The target was human Secretoglobin family 1D member 1.

Target sequence: VVCQALGSEITGFLLAGKPVFKFQLAKFKAPLEAVAAKMEVKKCVDTMAYEKRVLITKTLGKIAEKCDR

Starting minibinder sequence: SLKAIMAFKKLLKRILKNRPEMKKEAKEIIKEESDSSDSQVDDLADVVIAVLEHQARTGIAFLAAGEPDVDYDKEMRKYNASAKVLMALVKKQ

Co-folded model of the target and the binder:
Amino acid sequence: VVCQALGSEITGFLLAGKPVFKFQLAKFKAPLEAVAAKMEVKKCVDTMAYEKRVLITKTLGKIAEKCDR
Amino acid sequence: SLKAIMAFKKLLKRILKNRPEMKKEAKEIIKEESDSSDSQVDDLADVVIAVLEHQARTGIAFLAAGEPDVDYDKEMRKYNASAKVLMALVKKQ
Repeated sequence: VVCQALGSEITGFLLAGKPVFKFQLAKFKAPLEAVAAKMEVKKCVDTMAYEKRVLITKTLGKIAEKCDR
Repeated sequence: SLKAIMAFKKLLKRILKNRPEMKKEAKEIIKEESDSSDSQVDDLADVVIAVLEHQARTGIAFLAAGEPDVDYDKEMRKYNASAKVLMALVKKQ
């Protein structure tokens, strides 16, 4: 359950555009400071080549397949 | 909810206890999925593990404000620290 939710969040974080990702975060109603920090990390992550971001996402997905509760 | 926070904390404990094993698994997957050099594989595996930790701490921090039994300030500090670690690793790429 948590691993599945984490996987969905990771795809948005690594591969989605910033406006789409920010919209996805708004649904959690998290404190503004937490969201701001997440967007700073997203800005940094977006400096990586798309190919690397896809590779990291695939790797995380395969690790998550074996995730226990 | 508190159940969700405890689930993220359990995941976080697993990541921290099993970091060498999880990094080894990440390296093997990256080698299978790419033509990366051994140096690049090692660096990318570090990013993978840092993303896992940061995402677990994101789940905790995002939910903590709504839970009176959770120390929000403490969890927020750990979340911010994990963000800095991840960004430092990404900047090396």

Every structure and every effect described here came from computational prediction, not from measurement.

We begin with V90W, a design predicted to bind about as well as the starting one. In the binder's third helix, Val90 rested against the target's Cys44, Val45 and Met48. Tryptophan kept those neighbours, reached Leu14, Arg53 and Ile56, and hydrogen-bonded to the target backbone. Contacts elsewhere were both gained and lost, and the larger footprint brought no net benefit, so valine stayed.

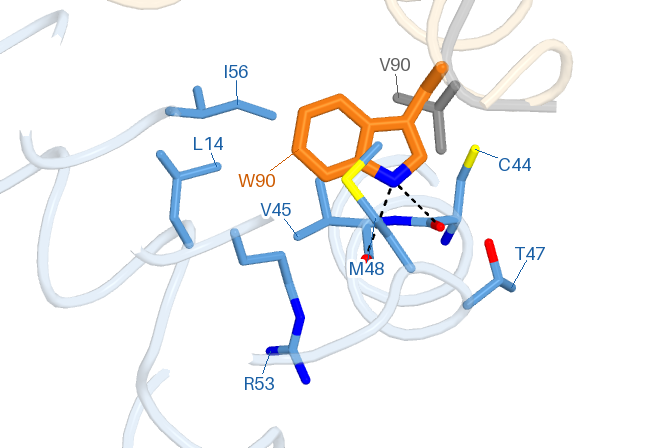
V90W is shown with the old side chain in gray, the new one in orange, and target residues including Leu14, Cys44, Val45 and Met48 in blue. Throughout, dashed lines are the polar contacts of just the one model drawn; the description keeps to bonds found in a majority of the models.

With A83D, in the same helix, the design was predicted to bind worse. The binder's Ala83 only grazed the target's Val41, whereas aspartate pressed against it. That probably put a charge somewhere too greasy to make up for the water it had to shed. The mutation was dropped.

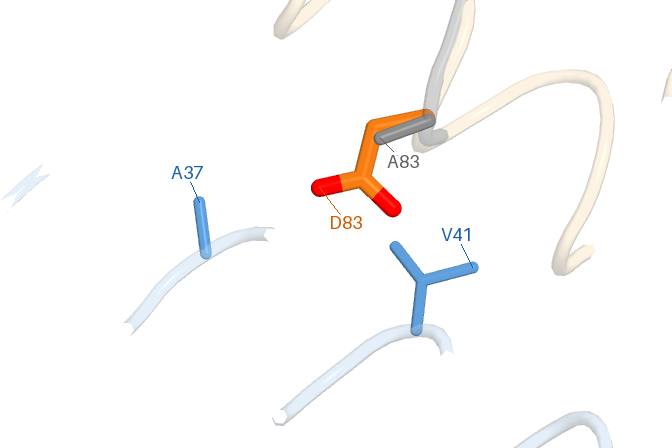
A83D is shown beside the target's Ala37 and Val41.

K10A, in the first helix, left predicted binding essentially unchanged. Neither lysine nor alanine made lasting contact with the target, which likely explained the indifference. The starting sequence remained the best design so far.

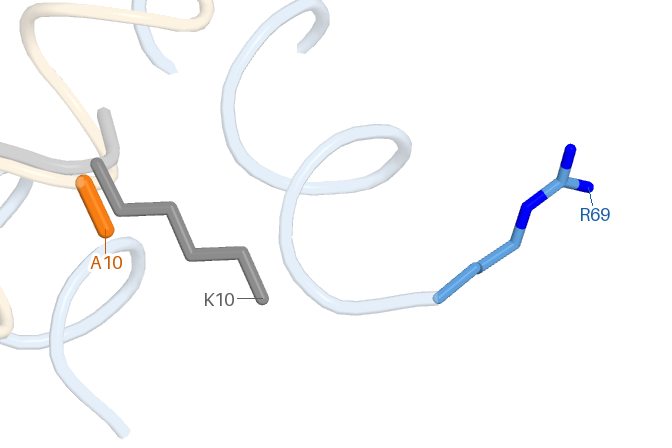
K10A appears with the target's Arg69.

Further along that helix, E33Q also gave a design predicted to bind about equally well. The binder's Glu33 had formed a salt bridge with the target's Lys62, and neutral glutamine gave this up to lean on the target's Leu55. Either the bridge was worth little or the new contacts made up for it. Glutamate was retained.

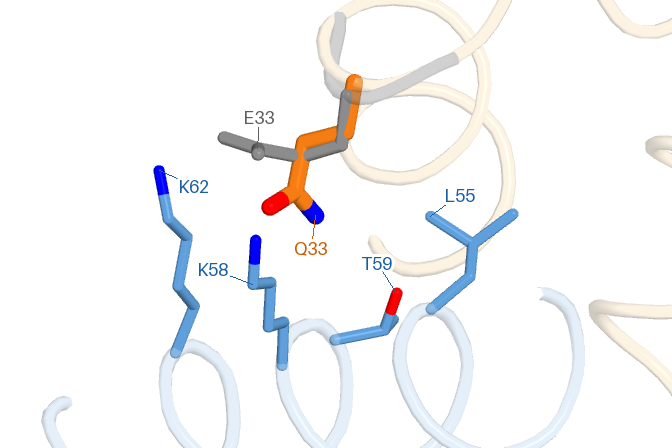
E33Q is shown among the target's Leu55, Lys58, Thr59 and Lys62.

The next design, G59L+A83S, was predicted to bind slightly better. Gly59, in the binder's second helix, had no stable partner, but leucine reached the target's Leu6 and Phe28. Serine at binder position 83 just brushed the target's Val41, as alanine had. The added hydrophobic packing made leucine a plausible source of the gain, although neither mutation was tested alone. Both went forward in the new best design so far.

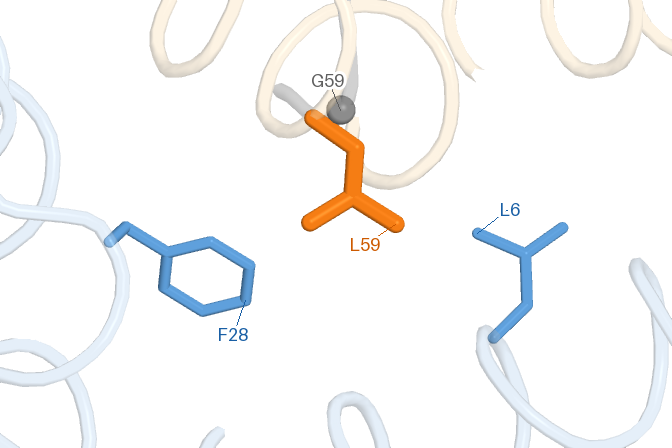
G59L is shown with the target's Leu6 and Phe28.

Adding V90I made no appreciable difference to predicted binding. Isoleucine met the same target residues as valine: Cys44, Val45 and Met48. Together with the tryptophan result, this suggested that valine already supplied what the patch needed, and it was kept.

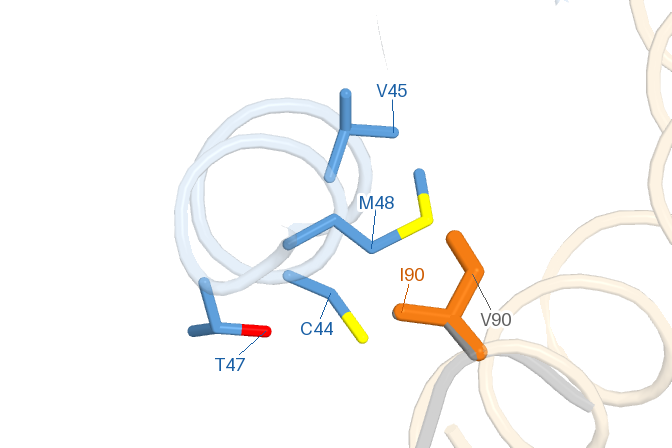
V90I appears beside the target's Cys44, Val45, Thr47 and Met48.

The R14K design was predicted to bind on a par with the best design so far. From the binder's first helix, Arg14 lay against the target's Cys67 and hydrogen-bonded to its backbone. Lysine lost the packing but preserved the bond, so either positively charged donor seemed adequate. Arginine stayed.

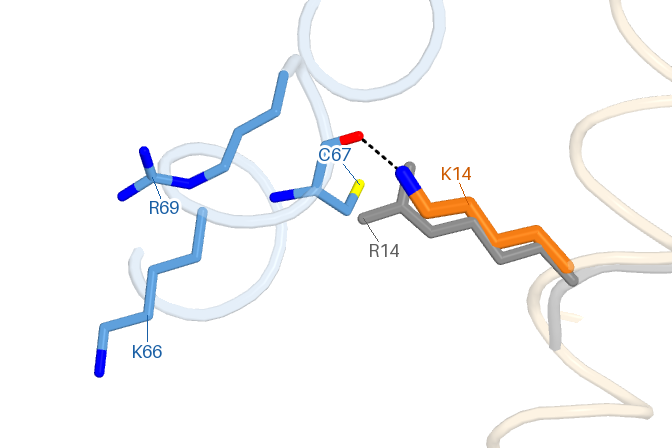
R14K is shown near the target's Lys66, Cys67 and Arg69.

Back in the third helix, S83L left predicted binding about where it was. Serine had scarcely reached the target's Val41, while leucine settled against both Val41 and Ala37. There was apparently room for a medium-sized nonpolar side chain, but contacts elsewhere with the target's Leu55 and Ile56 slipped, perhaps cancelling any benefit. Serine was carried on.

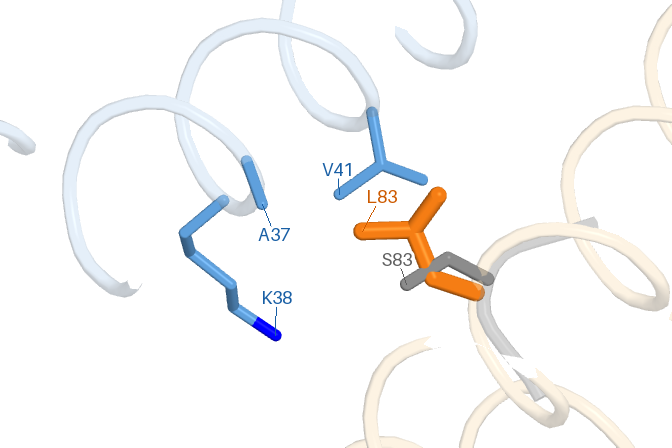
S83L is shown with the target's Ala37, Lys38 and Val41.

With V51L, in the second helix, the binder was predicted to bind neither better nor worse. Val51 already sat in a hydrophobic patch formed by the target's Ile10, Phe13 and Leu60. Leucine extended to the target's Leu14, while the binder's Arg14 lost its hydrogen bond. Extra bulk seemed only to trade contacts, and the mutation was set aside.

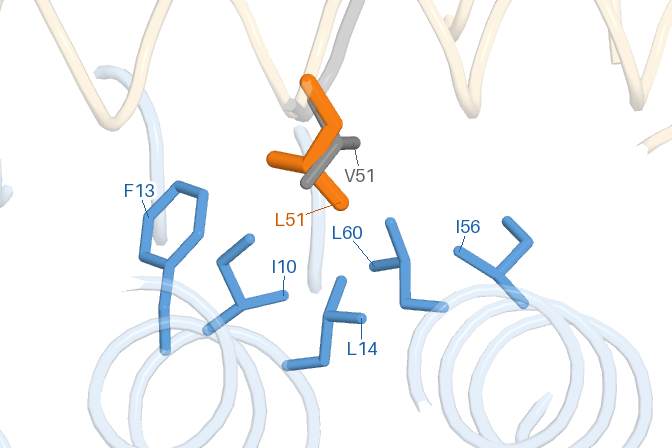
V51L appears among the target's Ile10, Phe13, Leu14 and Leu60.

One turn along came Q55S, and this design was predicted to bind better. The binder's Gln55 had touched the target's Leu6, Glu9 and Ile10 and hydrogen-bonded to Lys38. Serine stayed against Ile10 but bonded to Glu9 instead, and the binder's nearby Leu59 now also met Glu9. A short hydroxyl side chain may have suited that carboxylate while letting the helix sit more comfortably. Q55S joined G59L+A83S in the best design so far.

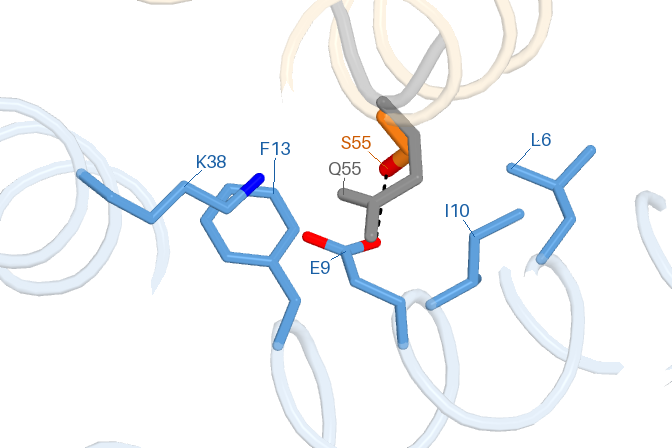
Q55S is shown with the target's Leu6, Glu9, Ile10, Phe13 and Lys38.

On that background, the Y72V design was predicted to bind much the same. Tyr72, in the binder's third helix, lay against the target's Pro31 and hydrogen-bonded to the target's Glu33. Valine held on to neither, but the binder's Tyr79 picked up packing and a backbone hydrogen bond with the target's Ala34, possibly compensating. Valine was not adopted.

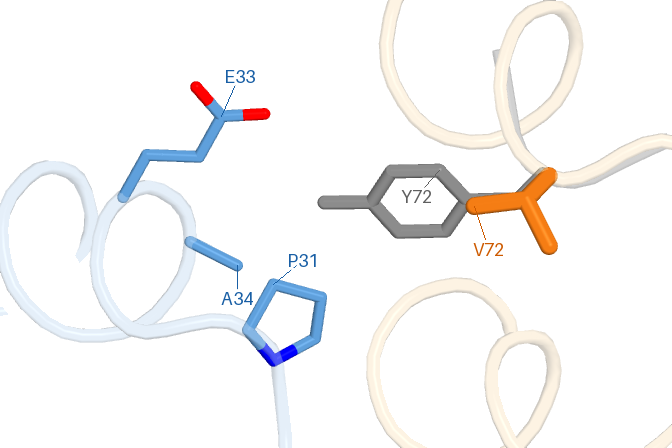
Y72V appears near the target's Pro31, Glu33 and Ala34.

Y72H likewise produced no real shift in predicted binding. The smaller ring only skimmed the target's Pro31 and lost the bond to its Glu33, while the binder's Tyr79 again engaged the target's Ala34. Tyrosine remained in place, although both replacements suggested that it was dispensable.

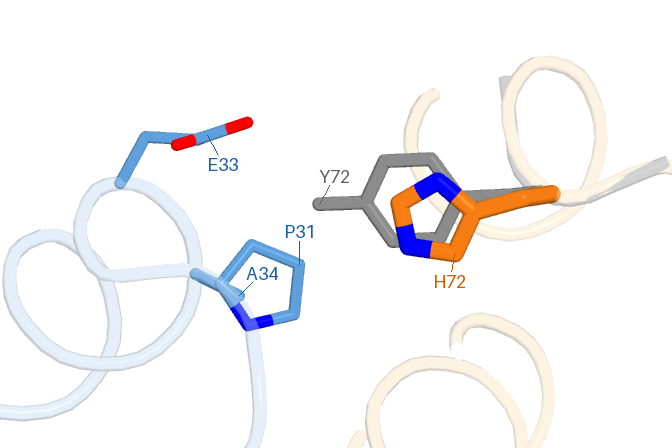
Y72H is shown with the target's Pro31, Glu33 and Ala34.

V48A, in the second helix, yielded a design predicted to bind better. The binder's Val48 had contacted the target's Ile56, Thr59 and Leu60, and alanine kept only Leu60. Around it, however, binder residues Ile30, Val47 and Val51 gained contacts with the target's Leu55, Met48 and Leu14, respectively. One reading was that the branched valine had propped the surfaces apart, and trimming it let them close. This became the best design so far.

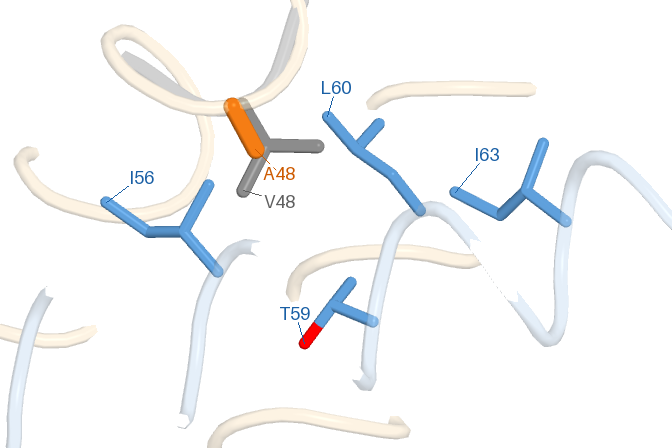
V48A is shown among the target's Ile56, Thr59, Leu60 and Ile63.

With N80Y+S83F, both in the third helix, the design was predicted to bind far worse. The binder's Asn80 and Ser83 had hardly reached the target. Tyrosine now pressed on the target's Ala37, and phenylalanine on Ala37, Lys38 and Val41. Meanwhile, the binder's His54 lost touch with Val41, and its Tyr72 and Tyr79 lost their hydrogen bonds to the target's Glu33 and Lys38 backbone, though Tyr79 gained one at Ala34. The rings may have crowded this stretch, but the blame could not be assigned to either alone, particularly as leucine had been tolerated at position 83. Both were discarded.

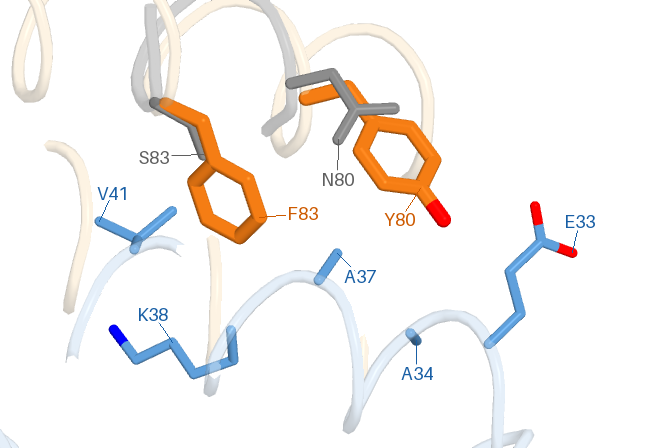
N80Y+S83F appears with the target's Glu33, Ala34, Ala37, Lys38 and Val41.

The best design overall therefore carried V48A+Q55S+G59L+A83S, and it was predicted to bind far better than the start, with a confidently modelled interface.

Final sequence: SLKAIMAFKKLLKRILKNRPEMKKEAKEIIKEESDSSDSQVDDLADVAIAVLEHSARTLIAFLAAGEPDVDYDKEMRKYNASSKVLMALVKKQ

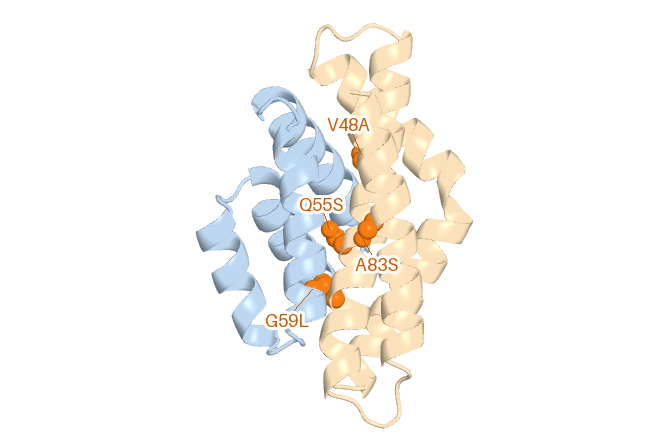
The whole final complex is shown with the target in pale blue, the binder in pale orange, and the side chains that differ from the start as orange spheres.

So what did this target want from a binder? The predictions favored a closely fitted, largely hydrophobic second helix. That meant a small alanine at 48 against the target's Leu60, a short polar serine at 55 bonding to its Glu9, and valine or leucine at 51 against its Ile10 and Phe13. Leucine at 59, beside the target's Leu6 and Phe28, was favored jointly with serine at 83. In the same helix, Phe62 covered a broad patch around the target's Phe28, and His54 and Thr58 hydrogen-bonded to its Lys38, although these positions were never varied.

On the flanking helices, valine sufficed at binder position 90, either arginine or lysine served at 14, and positions 10, 33 and 72 tolerated the replacements tried. The predictions argued against aspartate at 83, next to the target's Val41, and against aromatic rings at 80 and 83 together. Above all, they favored side chains sized to let their neighbours fit, and gave no reward for simply enlarging those already well packed.